# Fitting an antibody to the loops of a TrmO family protein

A phenylalanine on a surface loop marks this site, with methionine, proline and several acidic residues nearby. The target is a TrmO family methyltransferase domain-containing protein from Gammaproteobacteria, and the binder is an antibody Fv. All structures and binding outcomes here are computed predictions, not measurements.

Target: MQKLIDTNLTFIGKIHTPYESVDDCPCNIQQEGPLCKLSVEPQYQGELRGLKAGSAILILYWLGKPIDGVGYVALTDENEPGTFAMRTPFRPNPIGVAVVAIEKMEDNLVYVKGLDCLNGTELLDIKPAILHEYDASIQRNASLEGCDCDKPEVSCR

Starting design: VH: QVQLVQSGGGVVQPRRSLRLSCAASGFTFSRSFMHWVRQAPGKGLEWVAVIYQDGSNTYYADSVKGRFTVSRDNSKNTLYLQMNSLRAEDTSVYYCARLSILVASGGGFTVVLKTWGQGTLVTVSS VL: QPVLTQPPSASGSPGQRVTISCSGSSSIIGKKYINWYQQLPGTAPKLLIYSDNLRPSGVPDRFSGSKSGTSASLAISGLQSEDEAVYYCAATGRSDLRTTVFGGGTKLTVL

Predicted complex (target, then binder):
């Protein structure tokens, strides 16, 4: 009998946004967007020590199957980007990611701006945002830096 | 060479039945959502039905609900539309179409009917 | 059911620019992506524009889409005789994968 690696996730809280339906959600993170709230479960509140207003954080959240209960969907059109080149909930592990600044903190509550998920989305994790992972690890060249991400028919240089 | 090839149309009397087929190739049929869309002669496009990738969910336009059944056989890469209790107003060219998920502005997504079959004429007349 | 309204016909001469409108409520146009389909005589519809203004691979850049308020538009510049077709706008949301709302279609005649 083969014992599988434990893959159970523990949600550490909930994300509160003004969006009650997927059609109301913005397509991505908005720096100038509405105030949103991370509500960390009381048993994990002590793990927020060291975070403060102005801290840049990376948050991971679980999108689940918010659109008709649909999970992974293969994109097989050879002229279209695959699931890993886009941000959809139709993926093997529907993990959302955002890098945001903390606006303020109140006990177990962390306030941020401009999240793109439904109200009540499960929070997986909070980590410090590391500039070099986000900026310096991506080689700037003609195939990458000239990419207009609003025009998917344009290949990144 | 993504392709949907349709068959099964024809002339049929009212209240009779007909089954349309749509054979898929060049893509992963078992992970694709499939739609039926129809077009009455000289008229616009009307959505008819959808079936999810595993056949677990089906939805229908009110005009055909209770009379039409969409189904699929993923082992044969084939989509079906069973049309029962046919009426004169069901006379149309019937298209099968594959739902595609595309990157929208800002890195989000949208859905479209990108791949279409050639169409199958169904004529309901006495 | 949501309704998308298009003019029944449009026309233009070769080389000209033509615009086809698609109007609806703010709950449709303002909240949903607008797609455009081209249907040449005797053929299946072909996706022409998606996500309001994006072109699939293989669609010439003389086709463009835009959206503002309660209206969307398809523009065709450098009009050619093979552009004679019926053009449909369609709305899709992100809230479900079930339905597509089609406009009534605009028959474009190239004079």
């Amino acid at each position: 009998m083969q014992k599988l690696i434990d893959t159970n996730l523990t949600f550490i809280g909930k994300i509160h946004t003004p969006y009650e339906s997927v059609d109301d959600c913005p397509c991505n993170i908005q720096q100038e967007g509405p105030l949103c709230k991370l509500s960390v479960e009381p048993q994990y509140q002590g793990e927020l020590r060291g975070l403060k207003a102005g801290s840049a954080i990376l948050i991971l959240y679980w999108l689940g199957k918010p659109i008709d209960g649909v999970g992974y969907v293969a994109l097989t059109d050879e002229n279209e980007p695959g699931t890993f080149a886009m941000r959809t909930p139709f993926r093997p592990n529907p993990i959302g990611v955002a890098v945001v600044a903390i606006e303020k903190m109140e006990d177990n509550l962390v306030y941020v701006k401009g999240l793109d998920c439904l109200n009540g989305t499960e929070l997986l994790d909070i980590k410090p945002a590391i500039l070099h992972e986000y900026d310096a690890s991506i080689q700037r060249n003609a195939s990458l830096e000239g990419c207009d991400c609003d025009k998917p028919e344009v290949s990144c240089r | 060479q993504v392709q949907l090839v349709q068959s099964g149309g024809g002339v049929v009397q009212p209240r009779r039945s007909l089954r349309l087929s749509c054979a898929a190739s060049g893509f992963t049929f078992s992970r694709s959502f499939m739609h039926w869309v129809r077009q009455a002669p000289g008229k616009g496009l009307e959505w008819v039905a959808v079936i999810y990738q595993d056949g677990s969910n089906t939805y229908y336009a009110d005009s055909v609900k209770g009379r039409f059944t969409v189904s699929r056989d993923n082992s044969k890469n084939t989509l079906y539309l069973q049309m029962n209790s046919l009426r004169a107003e069901d006379t149309s060219v019937y298209y099968c179409a594959r739902l595609s998920i595309l990157v929208a502005s800002g890195g989000g997504f949208t859905v479209v009917l990108k791949t279409w079959g050639q169409g199958t004429l169904v004529t309901v007349s006495s | 059911q949501p309704v998308l309204t298009q003019p029944p016909s449009a026309s233009g001469s070769p080389g000209q620019r033509v615009t086809i409108s698609c109007s609806g409520s703010s709950s449709i146009i303002g909240k949903k992506y607008i797609n455009w389909y081209q249907q040449l005589p005797g053929t299946a519809p072909k996706l022409l524009i998606y996500s309001d203004n994006l072109r699939p691979s293989g669609v010439p850049d003389r086709f463009s889409g835009s959206k503002s308020g309660t209206s969307a538009s398809l523009a065709i510049s450098g009009l050619q005789s093979e552009d004679e077709a019926v053009y449909y706008c369609a709305a899709t949301g992100r809230s479900d994968l079930r339905t597509t709302v089609f406009g009534g279609g605009t028959k474009l005649t190239v004079l």

HC and LC mark the binder's heavy and light chains, and unprefixed residues belong to the target. Numbering runs sequentially along each chain. Each variant is built on and compared with the baseline, the best design so far, and its substitutions are dropped unless stated otherwise.

## The heavy-chain loops and CDR-L3

Problem: With HC Y52N and LC Y50L, is binding tightened or loosened?

Solution: Greatly loosened, by the prediction. HC Y52 in CDR-H2 hydrogen-bonds to D68 and rests against V70, while framework residue LC Y50 has no consistent contact. The variant cannot be placed reliably, but asparagine may be too short to replace the HC tyrosine.

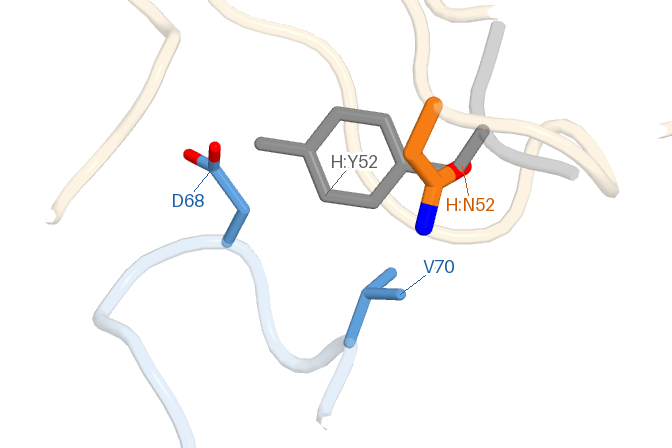
HC Y52N near D68 and V70, with the old side chain gray, the new one orange and target residues blue. Throughout, dashed lines are the polar contacts of just the one model drawn; a bond that most other predictions lack is treated as absent in the text.

Problem: What do HC Y52R and LC G93N do to binding?

Solution: They weaken predicted binding. Arginine could in principle pair with D68, but lacks the ring that covers V70. LC G93 in CDR-L3 only grazes D23. With no dependable structure for the variant, either substitution could be responsible.

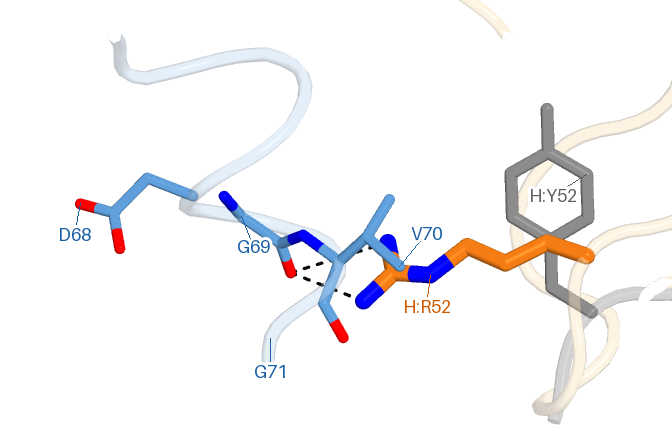
HC Y52R beside D68, G69, V70 and G71.

Problem: Do HC F27I and LC S95H improve complementarity with the target?

Solution: No, modelled binding is about unchanged. HC position 27 in CDR-H1 swaps a faint contact with T76 for one with E78. LC H95 gives up serine's hydrogen bonds to D23 and leans on I67, possibly an even trade.

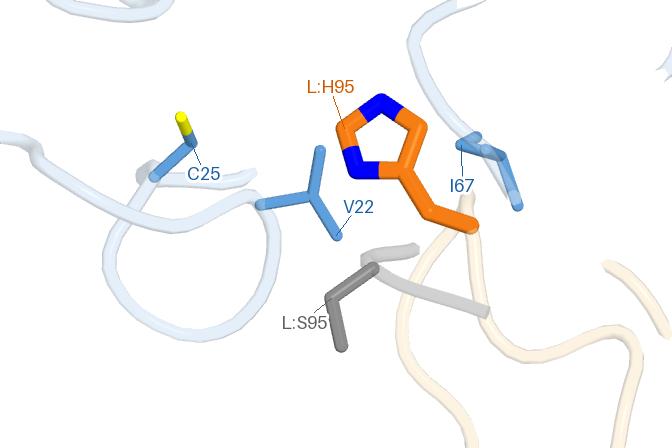
LC S95H near V22, C25 and I67, with the old binder overlaid on the new pose.

Problem: With HC R31G and LC D96Y, is binding tightened or loosened?

Solution: Tightened, in the model, and both enter the baseline. HC R31 in CDR-H1 lies against Y72 and A74, whereas glycine only brushes V73 and A74. LC D96 sits near the likewise negative D68, and its replacement makes no consistent contact. Relief of repulsion is plausible, though neither substitution is tested alone.

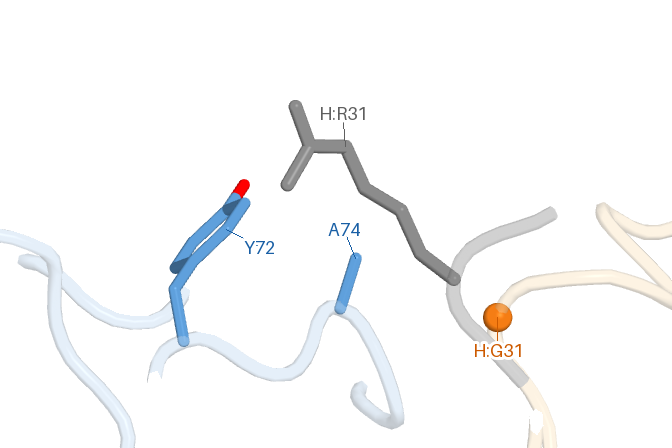
HC R31G beside Y72 and A74.

## CDR-H3 and its neighbours along the R87 to F90 loop

Problem: What do HC G31W and HC F109L do to binding?

Solution: They sharply weaken predicted binding, leaving no trustworthy pose. HC F109 in CDR-H3 covers T88, P89 and F90, which leucine may do less well. Tryptophan might also crowd V73 and A74.

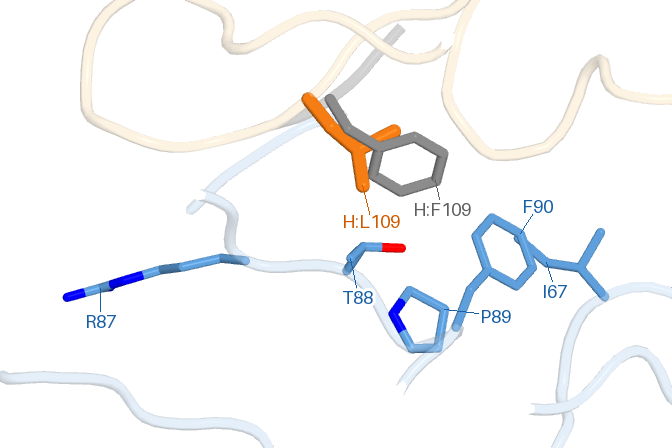
HC F109L with I67, R87, T88, P89 and F90.

Problem: Do HC T28Y and HC G107T improve the fit at the interface?

Solution: No, computed binding worsens. HC Y28 reaches A74 and T76, where threonine has no regular partner, and HC T107 presses on R87, which glycine only skims. The binder shifts, and the added contacts do not explain the loss.

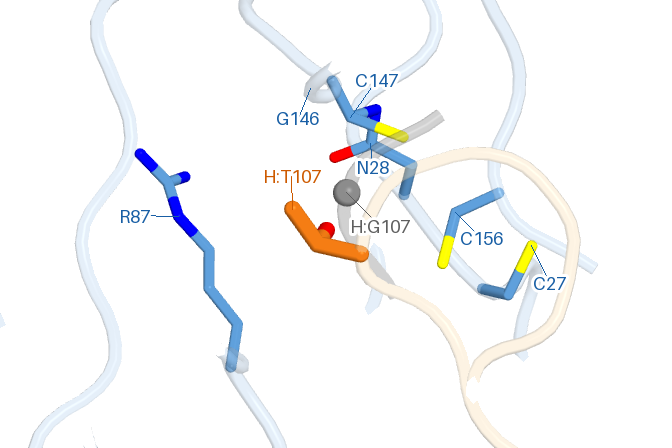
HC G107T near C27, N28 and R87.

Problem: With HC F109I and LC K31F, is binding tightened or loosened?

Solution: Loosened, as modelled. HC I109 retains T88, P89 and F90 and adds M86. In CDR-L1, LC F31 replaces faint contacts with packing against P26 and a backbone hydrogen bond to C27. These contacts show no obvious defect, though a branched side chain may fit the F90 loop less well than a flat ring.

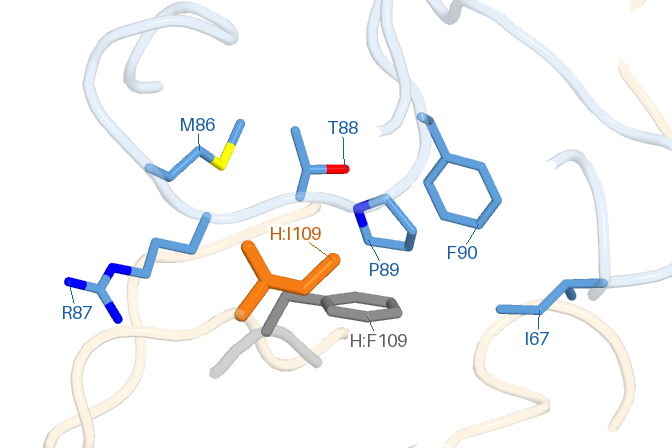
HC F109I with I67 and the M86 to F90 stretch.

Problem: What does LC R98M do to binding?

Solution: It greatly weakens predicted binding, and the pose becomes uncertain. LC R98 in CDR-L3 forms a salt bridge with D68, which uncharged methionine cannot make. As the substitution comes alone, that pairing looks like an anchor.

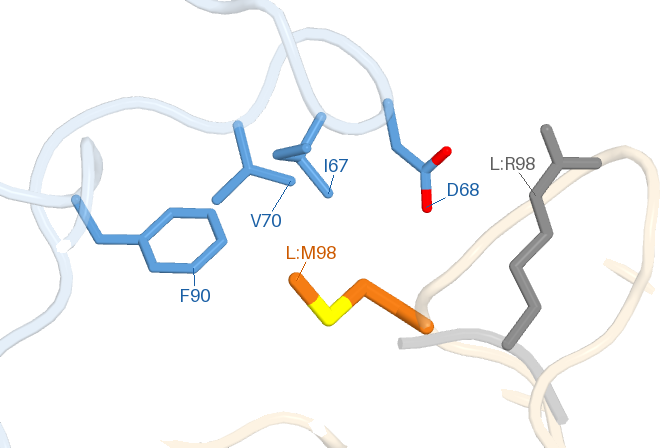
LC R98M near I67, D68, V70 and F90.

Problem: Do HC I101W and HC S105K improve complementarity?

Solution: No, expected binding stays about level. HC W101 keeps isoleucine's contacts with M86 and F90 and adds V73 and L75, but LC L97 loses I67, perhaps offsetting this. HC K105 gives up serine's faint contact with N28 and finds no steady partner.

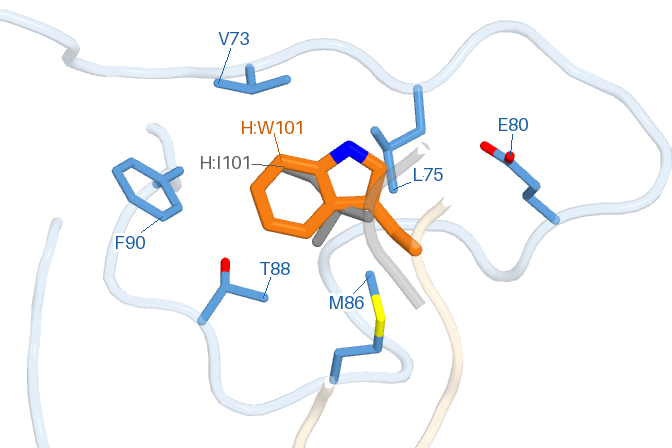
HC I101W among V73, L75, M86 and F90.

Problem: With HC S105Y and HC G108D, is binding tightened or loosened?

Solution: Seemingly neither, in the prediction. The pose moves, and HC position 105 goes from grazing N28 to resting on K151. HC D108, like the glycine before it, makes only glancing contacts around C27, suggesting that this part of CDR-H3 is peripheral.

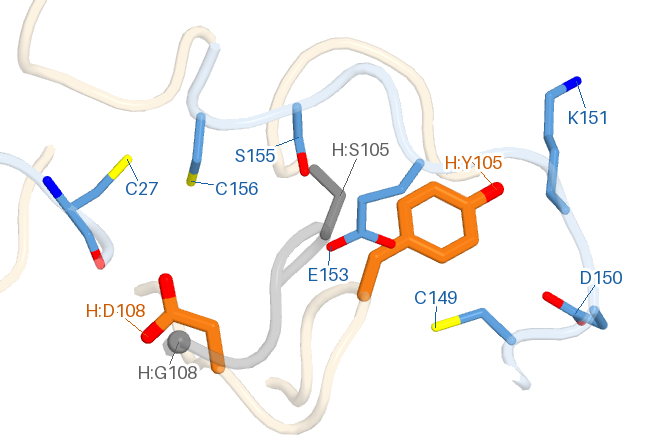
HC S105Y and HC G108D near C27, K151 and C156.

## The L75 to M86 stretch and the rim of the site

Problem: What do HC S32R and LC L97A do to binding?

Solution: Nothing notable; predicted binding holds steady. Unlike serine, HC R32 engages the target, with a salt bridge to D77 and hydrogen bonds to the L75 and T76 backbone. LC A97 loses leucine's hold on I67 and F90, so a polar gain may cancel a hydrophobic loss.

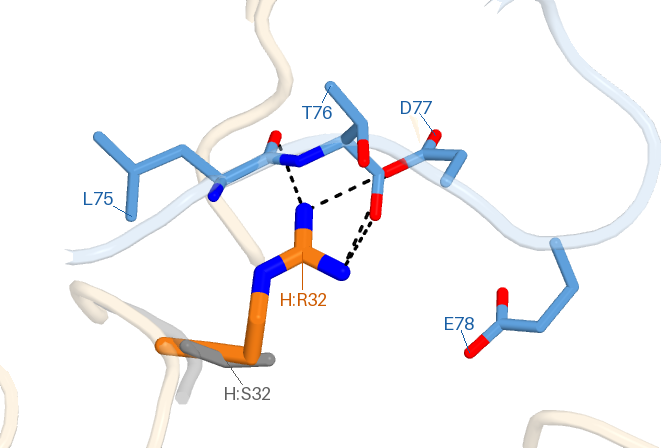
HC S32R beside L75, T76, D77 and E78.

Problem: Does HC V103P improve complementarity at the interface?

Solution: Yes, modelled binding improves, and the substitution joins the baseline. Valine contacts M86, while proline meets both P81 and M86 in a shifted pose. Its ring probably suits this nonpolar patch and may also stiffen CDR-H3.

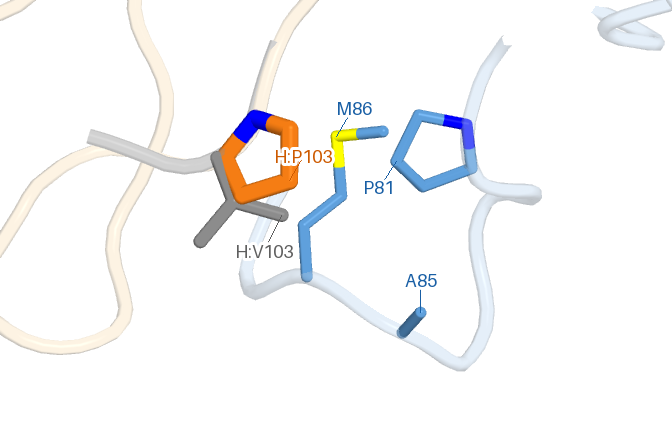
HC V103P with P81, A85 and M86.

Problem: With HC K114R and LC S95K, is binding tightened or loosened?

Solution: Loosened, by the computation. HC R114 preserves lysine's salt bridge to E80. LC K95 trades serine's slight contacts with I67 and D68 for packing against V22 and D23 and a backbone hydrogen bond to D23. The contacts leave the decline unexplained.

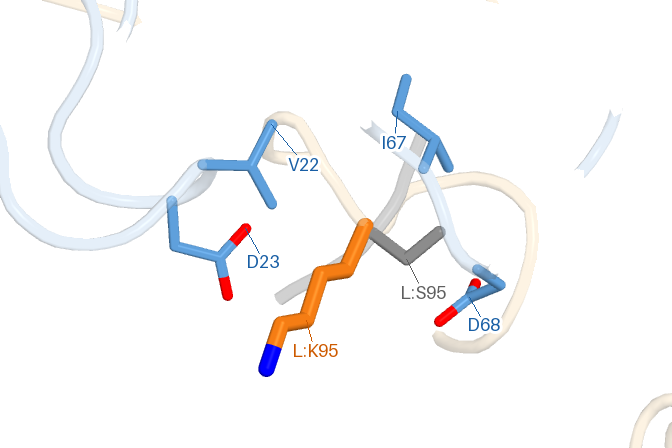
LC S95K near V22, D23, I67 and D68.

Problem: What does HC D54Y do to binding?

Solution: It weakens predicted binding. Neither side chain at this CDR-H2 position consistently reaches the target, yet the binder moves, so the effect is presumably indirect.

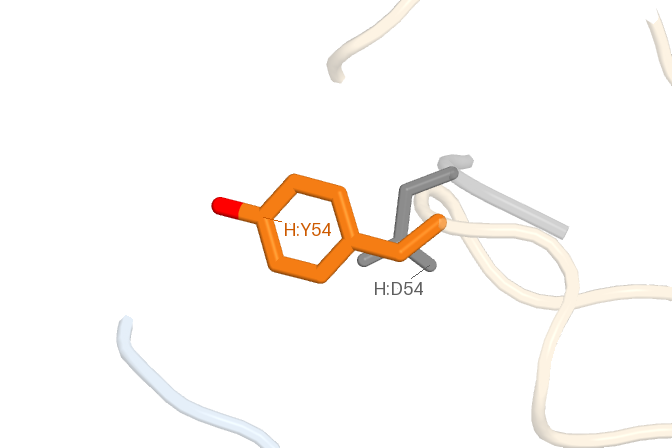
HC D54Y, with no target residue close enough to draw.

## The surface around M86 and F90

Problem: Do HC I101F and LC L97F improve the fit to the target?

Solution: Yes, computed binding improves, and both pass into the baseline. HC F101 keeps M86 and F90 but lets go of L75, while LC F97 retains I67, V70 and F90. The pose adjusts, bringing HC L102 onto P81 and HC F109 onto M86. Aromatic rings may enclose F90 more snugly, though the credit cannot be divided between them.

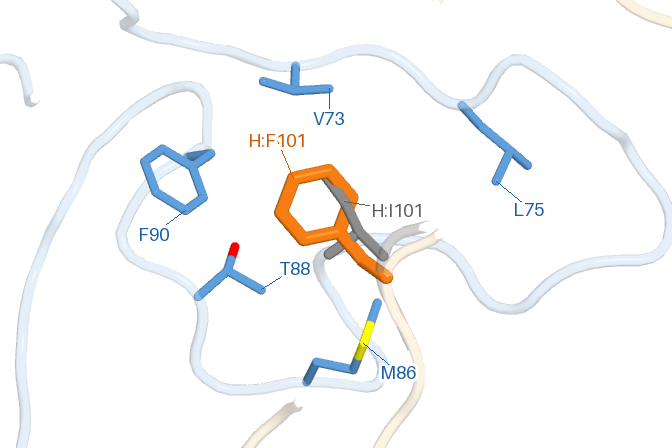
HC I101F among V73, L75, M86 and F90.

Problem: With HC F109N, is binding tightened or loosened?

Solution: Loosened, the model suggests. Phenylalanine spans M86 through F90, whereas asparagine reaches only M86 and T88. Its new hydrogen bond to T88 apparently cannot repay the lost nonpolar surface.

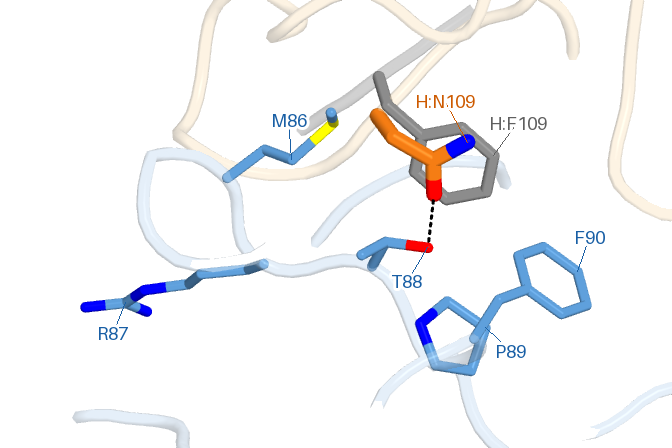
HC F109N beside the M86 to F90 stretch.

Problem: What do HC S100K and HC F109M do to binding?

Solution: They weaken expected binding. HC K100 replaces a hydrogen bond to E80 with salt bridges to D77 and E80, but HC R98 loses its own bridge to E80. HC M109 keeps M86, T88 and F90 while losing R87 and P89. That fits a preference for the ring, although either substitution may contribute.

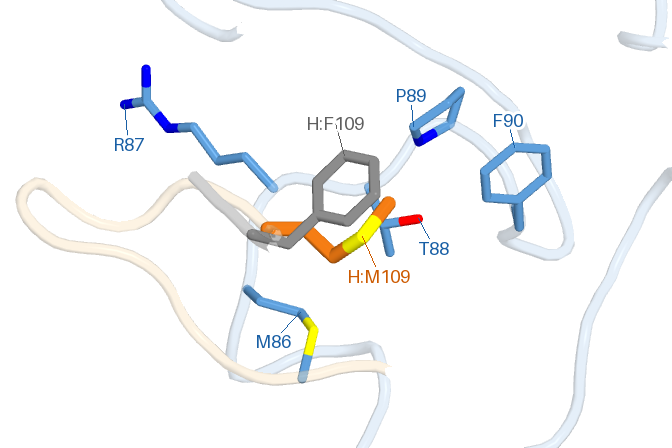
HC F109M with M86, R87, T88, P89 and F90.

## The whole interface

The best design carries HC R31G, HC I101F, HC V103P, LC D96Y and LC L97F. It is predicted to bind far better than the start, with moderate confidence in its interface. In this structure, LC Y96 lies against V22, I67 and F90.

Final design: VH: QVQLVQSGGGVVQPRRSLRLSCAASGFTFSGSFMHWVRQAPGKGLEWVAVIYQDGSNTYYADSVKGRFTVSRDNSKNTLYLQMNSLRAEDTSVYYCARLSFLPASGGGFTVVLKTWGQGTLVTVSS VL: QPVLTQPPSASGSPGQRVTISCSGSSSIIGKKYINWYQQLPGTAPKLLIYSDNLRPSGVPDRFSGSKSGTSASLAISGLQSEDEAVYYCAATGRSYFRTTVFGGGTKLTVL

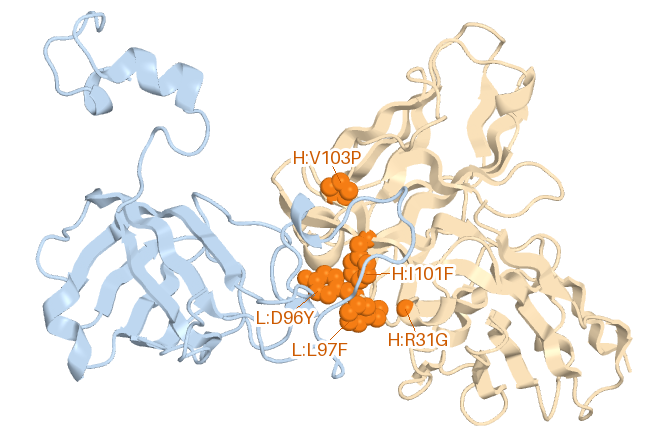
The final complex, with the target pale blue, the binder pale orange and side chains that differ from the start as orange spheres.

The predictions favor aromatic side chains around F90: phenylalanine at HC 101, HC 109 and LC 97, and tyrosine at LC 96. The evidence is firmest for HC F109, since every variant replacing it fares worse, including one that changes nothing else. Proline at HC 103 suits P81 and M86.

Among the acidic residues, D68 appears to want arginine at LC 98 and probably tyrosine at HC 52, with no negative charge close by. E80 is met by HC R98, HC S100 and HC K114, though none is tested alone.

The predictions argue against removing the partners of D68, replacing the HC 109 ring with an aliphatic or polar side chain, or putting tyrosine at HC 54. Extra contacts at the rim are no guarantee of better predicted binding.